Designing a nanobody against a putative Shewanella DNA-binding protein

The nanobody covers an exposed strand and a neighbouring surface of helices and loops on its target, a putative DNA-binding protein from Shewanella. The site mixes hydrophobic side chains with glutamines and glutamates.

Target sequence: MKITQVSATLMAALFSLSVYAGEVSSQSKAPHKKVNINQVQQLNVNINTSSIEQLVLLKGIGESKAKAIVEYRESNGKFMAIGDLSKVKGIGAKLVDKNRLFLSL

Starting nanobody: ELQLVESGGGLVQAGGSLTVSCAASGFTISSYMMHWSRQAPGKERELVATIDDDGSIYYADTVKGRFTISRDNAKNTLYLQMNSLKPEDTAMYYCARVVYDEPLLLYWGQGTQVTVSG

Predicted starting complex, target first:
Amino acid sequence: MKITQVSATLMAALFSLSVYAGEVSSQSKAPHKKVNINQVQQLNVNINTSSIEQLVLLKGIGESKAKAIVEYRESNGKFMAIGDLSKVKGIGAKLVDKNRLFLSL
Amino acid sequence: ELQLVESGGGLVQAGGSLTVSCAASGFTISSYMMHWSRQAPGKERELVATIDDDGSIYYADTVKGRFTISRDNAKNTLYLQMNSLKPEDTAMYYCARVVYDEPLLLYWGQGTQVTVSG
């Protein structure tokens, strides 16, 4: 998928937030009890900059682990690789692997 | 068919209470992380509360102690009880399901407007 397609997907999610009523209205010919979901957003979590509110959306990462991530990077400096997330107390390699596709630096 | 229908928004006086609901169909809400987020005019969307599939709950600091997220698995419905409402709680409130597939996706409905006057 080209950058343009990824941007269009992100822009469609962002535009759905900004102009969703217009576009959805023109697409909405019949409500089939299908989906009334007007927005799809791709989630990407930067382990060096994301807030606790973003981190808790990761699989198996609750408030305690999210706080541990923030405390670790504040005390030890930024993560240099996704795998380094497993150095955080309570976060093992399996948990990192479950979330790897959703993480960035 | 996947469906998220928010309802229960409205106009409420500061200090008042309101409960918003999200009826889900096409999936079992207890099997996914569900959340409420909100977006005030001119601001970015912010996470309000989550409830994970194991029942673990998170609240944003701005609502902690005032808002309660819950679900009724028999009705497949997510709730947000909002107490001690303030004008800064005025926003469109969105129910969402987190999908841990490739890519990670958030699905949410049209939202329900909560307006706090006073």

All structures here are computational predictions, and all outcomes come from scoring their interfaces, not from measurement. Numbering runs sequentially along each chain. Target residues are marked as such, and all others belong to the nanobody. Each step modifies the running best, initially the starting design, and its mutations carry forward only if it ranks higher.

1. Problem: What follows from leucine in place of Tyr58 in CDR2 and arginine in place of Leu104 in CDR3? Solution: Predicted binding is weaker, and the complex cannot be modelled reliably. Tyr58 lies against target Ile52, Glu53, Val56 and Glu63, hydrogen-bonding to that Glu53, while Leu104 touches target Leu43 and Phe102. Losing the ring or putting charge among hydrophobic groups could each be responsible.

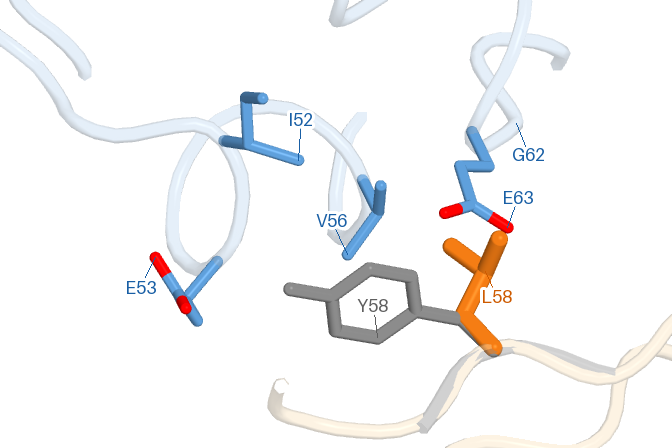
Leucine in place of Tyr58, overlaid on the earlier pose, with the old side chain gray, the new orange, and target residues including Ile52, Glu53 and Val56 blue. Here and below, any dashes link polar atoms that lie close in one sampled model; the text follows the consensus of the predictions, so the two can differ.

2. Problem: How does phenylalanine in place of Tyr100 in CDR3 fare? Solution: It ranks lower, with no dependable placement. Tyr100 nestles against target Leu57, Leu58, Lys59 and Phe102 and hydrogen-bonds to the backbone of target Leu57. Only the hydroxyl is removed, which suggests that this bond matters.

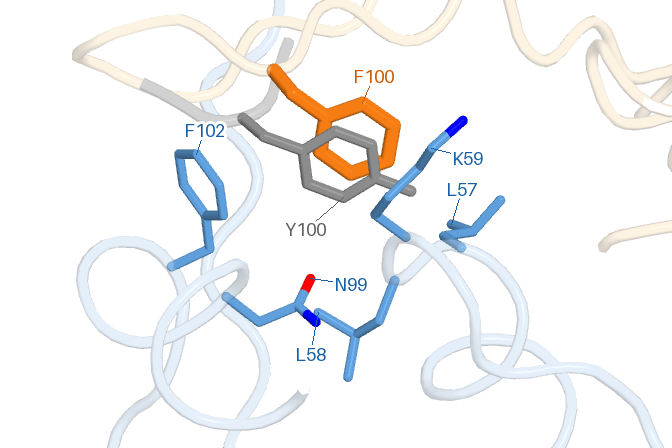
Phenylalanine in place of Tyr100, with target Leu57, Leu58, Lys59 and Phe102.

3. Problem: What about valine in place of Tyr58, with leucine in place of Val98 in CDR3? Solution: The design ranks lower, and its pose is uncertain. Val98 only grazes target Leu57, whereas Tyr58 covers a broad patch. A small valine probably cannot span that patch, though neither mutation is tested alone.

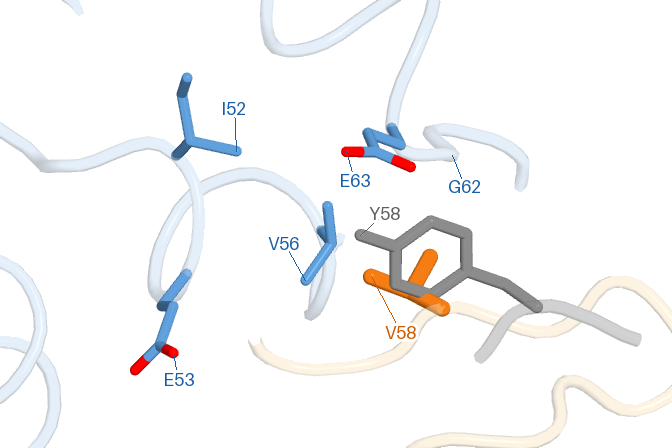
Valine in place of Tyr58, with target Ile52, Glu53, Val56 and Glu63.

4. Problem: What happens with arginine in place of Met33 in CDR1 and phenylalanine in place of Tyr107 in CDR3? Solution: Predicted binding weakens, and no trustworthy arrangement emerges. Met33 rests on target Leu57, and Tyr107 on target Val40. Placing charge beside a leucine seems the harsher change, but the lost hydroxyl may contribute.

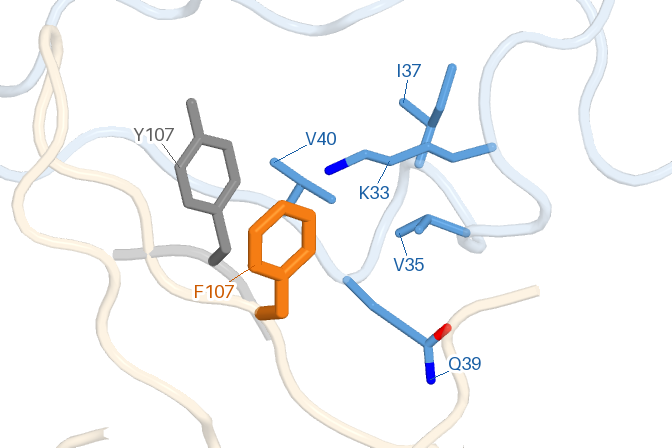
Phenylalanine in place of Tyr107, with target Val35, Ile37 and Val40.

5. Problem: How does aspartate in place of Tyr100 compare? Solution: It ranks lower and cannot be placed with confidence. Short and charged, aspartate is unlikely to reproduce the ring's packing or its hydrogen bond to the backbone of target Leu57.

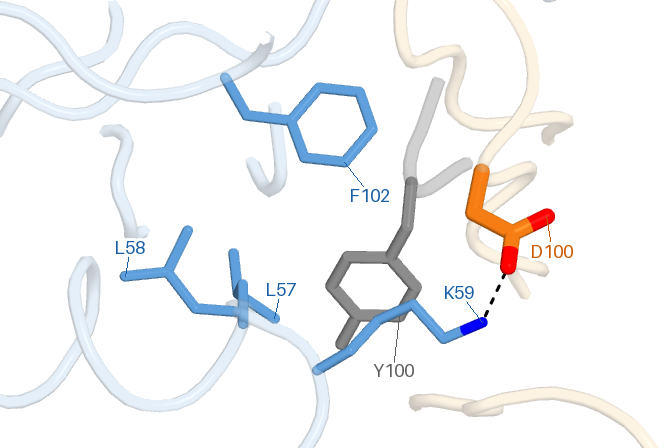
Aspartate in place of Tyr100, with target Leu57, Leu58, Lys59 and Phe102.

6. Problem: What comes of methionine in place of Leu104 and isoleucine in place of Leu106, both in CDR3? Solution: Predicted binding is much stronger, and this becomes the running best. The positions keep their backbone hydrogen bonds to target Leu43 and Gln41, respectively. Met104 now also reaches target Leu57, and Ile106 adds target Leu43. Elsewhere, His35 meets target Leu57 and Glu1 hydrogen-bonds to target Asn36. Flexible methionine may fill the hydrophobic patch better, and isoleucine generally suits strands, but their contributions cannot be separated.

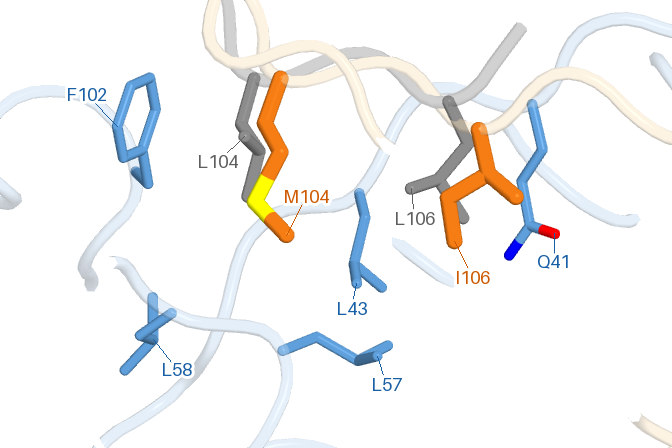
Methionine in place of Leu104 and isoleucine in place of Leu106, with target Gln41, Leu43, Leu57 and Phe102.

7. Problem: What follows from tyrosine in place of Met33 and leucine in place of Met104? Solution: The design ranks far lower, with its placement unresolved. Both methionines touch target Leu57 in the running best. Leucine may give up that reach, while a rigid tyrosine may crowd the same spot.

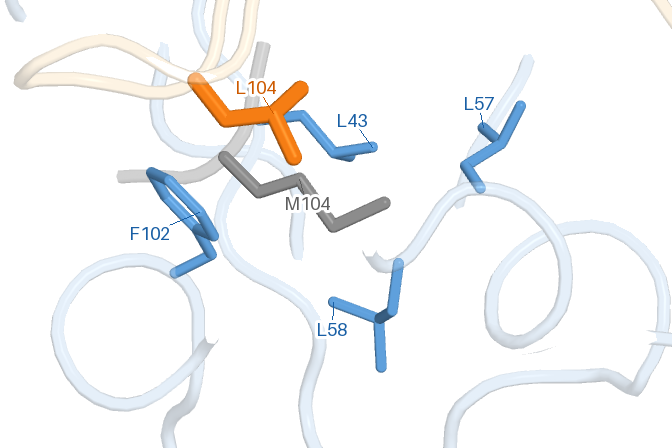
Leucine in place of Met104, with target Leu43, Leu57, Leu58 and Phe102.

8. Problem: How does CDR3 respond to threonine in place of Pro103 and tryptophan in place of Tyr107? Solution: Predicted binding is weaker. The larger ring adds target Val35 to its contacts with target Ile37 and Val40, but Thr103 loses proline's contact with target Gln42. Met104 trades target Leu43 for target Leu101, and Glu1 leaves target Asn36 for target Lys34. The losses apparently outweigh the added packing.

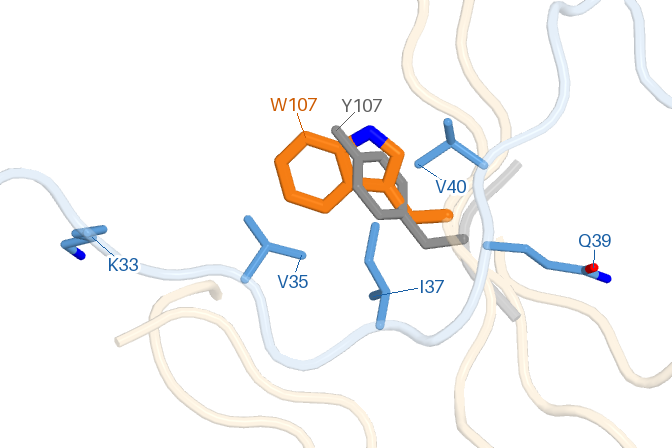
Tryptophan in place of Tyr107, with target Val35, Ile37 and Val40.

9. Problem: What about proline in place of Met104 and leucine in place of Ile106? Solution: This ranks far lower, and no reliable complex is predicted. Proline lacks an amide hydrogen, so it could disrupt backbone pairing with target Leu43. Restoring Leu106 may also surrender the packing gained in step 6.

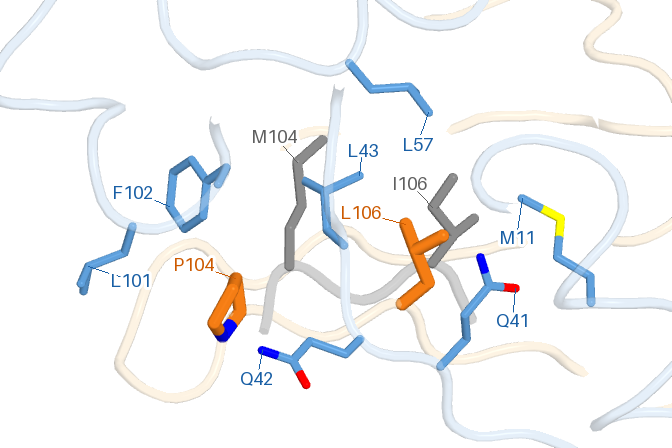
Proline in place of Met104 and leucine in place of Ile106, with target Gln41, Leu43, Leu57 and Phe102.

10. Problem: What happens with glutamate in place of Pro103 and tryptophan in place of Ile106? Solution: Predicted binding is much weaker, and the geometry is uncertain. Pro103 touches target Gln42, while Ile106 fits against target Gln41 and Leu43. Tryptophan may be too bulky there, and glutamate may be unfavorable beside the nanobody's acidic Asp101 and Glu102.

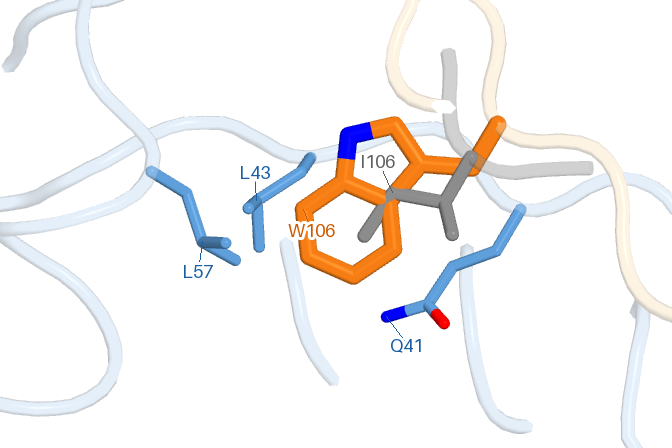
Tryptophan in place of Ile106, overlaid on the earlier pose, with target Gln41, Leu43 and Leu57.

11. Problem: How do leucine in place of Val98 and tyrosine in place of Glu102 fare in CDR3? Solution: The pair ranks lower. Leu98 makes fuller contact with target Leu57, but His35 loses its own, and Tyr102 touches target Leu101 as glutamate does. These contacts do not clearly explain the decline.

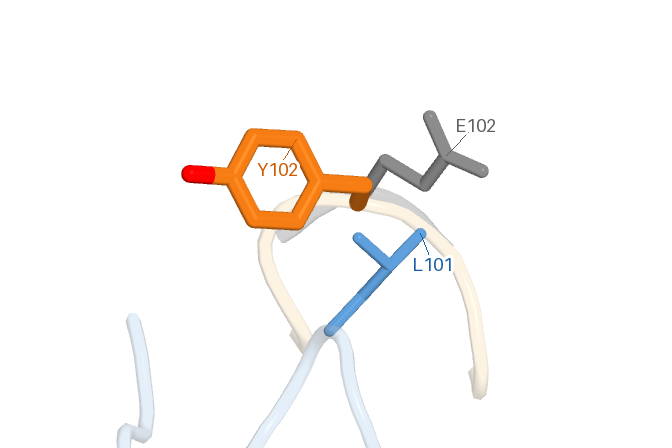
Tyrosine in place of Glu102, with target Leu101.

12. Problem: What comes of valine in place of Met33, with methionine in place of Leu105 in CDR3? Solution: Predicted binding is far weaker, with no credible pose. Valine may fall short of target Leu57, and methionine may fit target Val40 and Gln42 less snugly than leucine does.

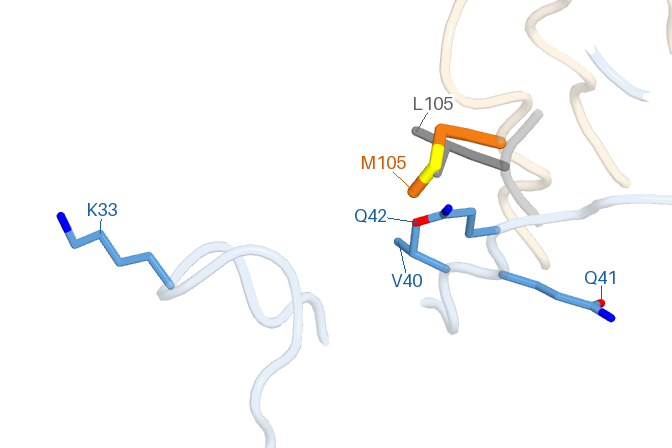
Methionine in place of Leu105, with target Val40, Gln41 and Gln42.

13. Problem: What follows from phenylalanine in place of Tyr58, with glycine in place of Asp101 in CDR3? Solution: The design ranks higher and becomes the running best. By this stage Tyr58 no longer hydrogen-bonds to target Glu53, so its hydroxyl may be dispensable. Phe58 keeps target Ile52, Val56 and Glu63 and regains packing against target Glu53. Position 101 only brushes target Phe102 before and after, though glycine could help by relaxing the loop.

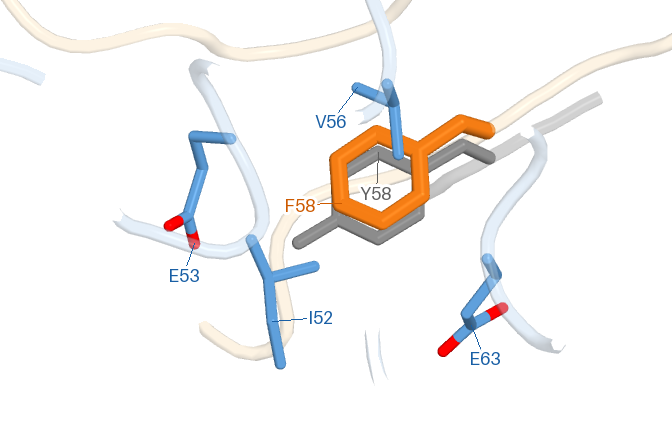
Phenylalanine in place of Tyr58, with target Ile52, Glu53, Val56 and Glu63.

14. Problem: How does glycine in place of Tyr100 compare? Solution: It ranks far lower, leaving the nanobody's position in doubt. Glycine offers neither ring nor hydroxyl, presumably removing an anchor against target Leu57, Leu58, Lys59 and Phe102.

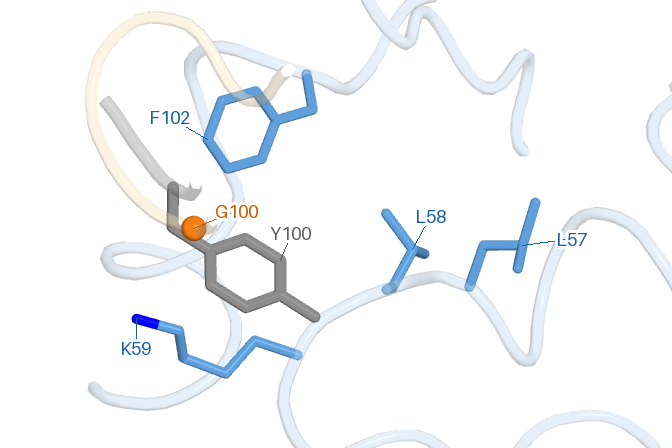
Glycine in place of Tyr100, with target Leu57, Leu58, Lys59 and Phe102.

15. Problem: What does lysine in place of Pro103 do? Solution: Predicted binding is stronger, giving a new running best. Lysine preserves the contact with target Gln42, while Met104 gains target Leu58 and Glu102 leaves target Leu101. No new salt bridge appears, so the benefit may come from the loop settling differently without proline.

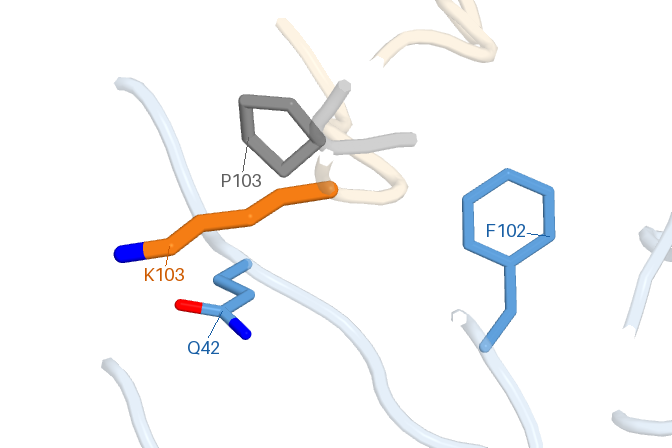
Lysine in place of Pro103, with target Gln42 and Phe102.

16. Problem: What about aspartate in place of Gly101 and threonine in place of Lys103? Solution: The design ranks much lower. Position 101 still just skims target Phe102, but Thr103 scarcely reaches target Gln42, and Met104 loses target Leu57. As in step 8, threonine accompanies disturbed packing next door, although the restored aspartate may share the blame.

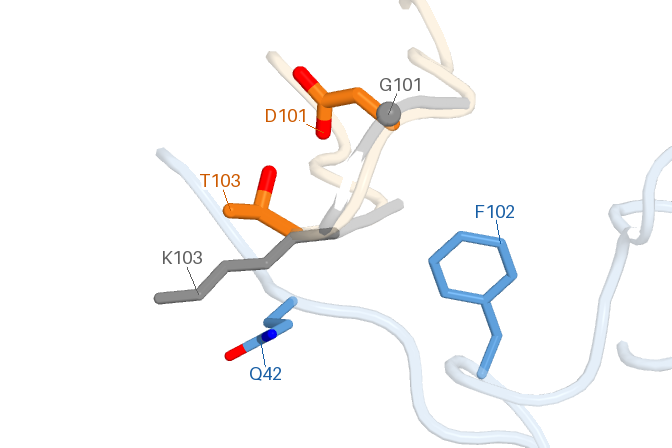
Aspartate in place of Gly101 and threonine in place of Lys103, with target Gln42 and Phe102.

17. Problem: What happens with leucine in place of Phe58? Solution: Predicted binding weakens. The pose shifts, and Leu58 retains target Val56 and Glu63 but loses target Ile52 and Glu53. An aromatic ring seems better able to span this helical surface, consistent with steps 1 and 3.

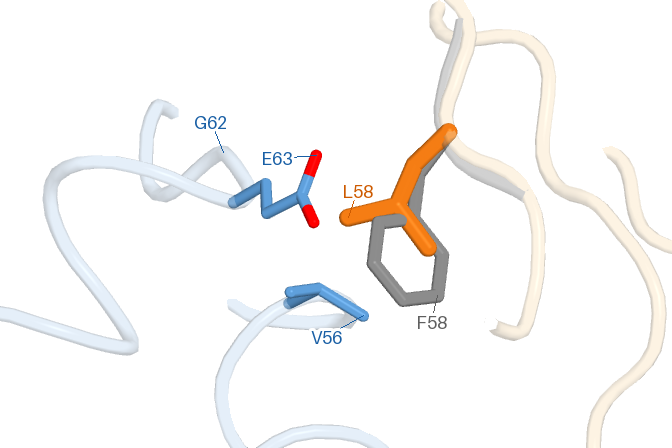
Leucine in place of Phe58, with the earlier nanobody overlaid on the new pose beside target Val56, Gly62 and Glu63.

18. Problem: How do phenylalanine in place of Lys103 and arginine in place of Met104 fare? Solution: They rank far lower, and the modelled complex is unreliable. Met104 sits among target Leu43, Leu57, Leu58 and Phe102, where burying a charge is probably costly. Phenylalanine may also suit polar target Gln42 less well than lysine does.

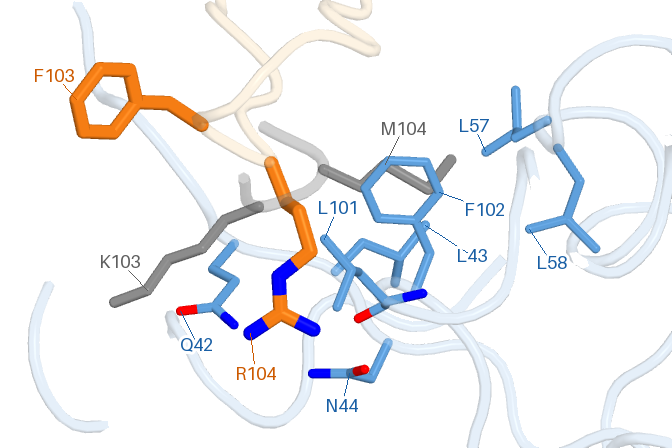
Phenylalanine in place of Lys103 and arginine in place of Met104, overlaid on the earlier pose, with target Gln42, Leu43, Leu57 and Phe102.

The overall best is the design from step 15, carrying Phe58, Gly101, Lys103, Met104 and Ile106. It ranks far higher than the start, and its interface is predicted with confidence.

Final nanobody: ELQLVESGGGLVQAGGSLTVSCAASGFTISSYMMHWSRQAPGKERELVATIDDDGSIFYADTVKGRFTISRDNAKNTLYLQMNSLKPEDTAMYYCARVVYGEKMLIYWGQGTQVTVSG

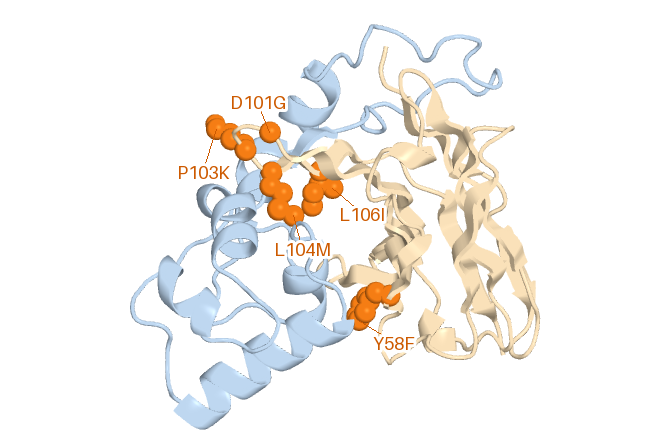
The final complex, with the target pale blue, the nanobody pale orange and side chains that differ from the start as orange spheres.

The predictions favor a CDR3 that pairs with the target's strand, through backbone hydrogen bonds from Met104, Ile106 and the adjoining framework residue Trp108 to target Leu43, Gln41 and Gln39. Around target Leu57, they favor tyrosine at 100, with both ring and hydroxyl, and a flexible hydrophobic methionine at 104, accompanied by isoleucine at 106. They also favor an aromatic ring at 58 across the helical surface, near the salt bridge from Lys64 to target Glu63, and lysine at 103 against target Gln42.

Met33, Leu105 and Tyr107 supply further packing that appears worth keeping. The predictions argue against trimming Tyr100 or putting an aliphatic side chain at 58. On the less certain evidence of paired mutations, they also discourage arginine or proline at 104, threonine at 103 and tryptophan at 106.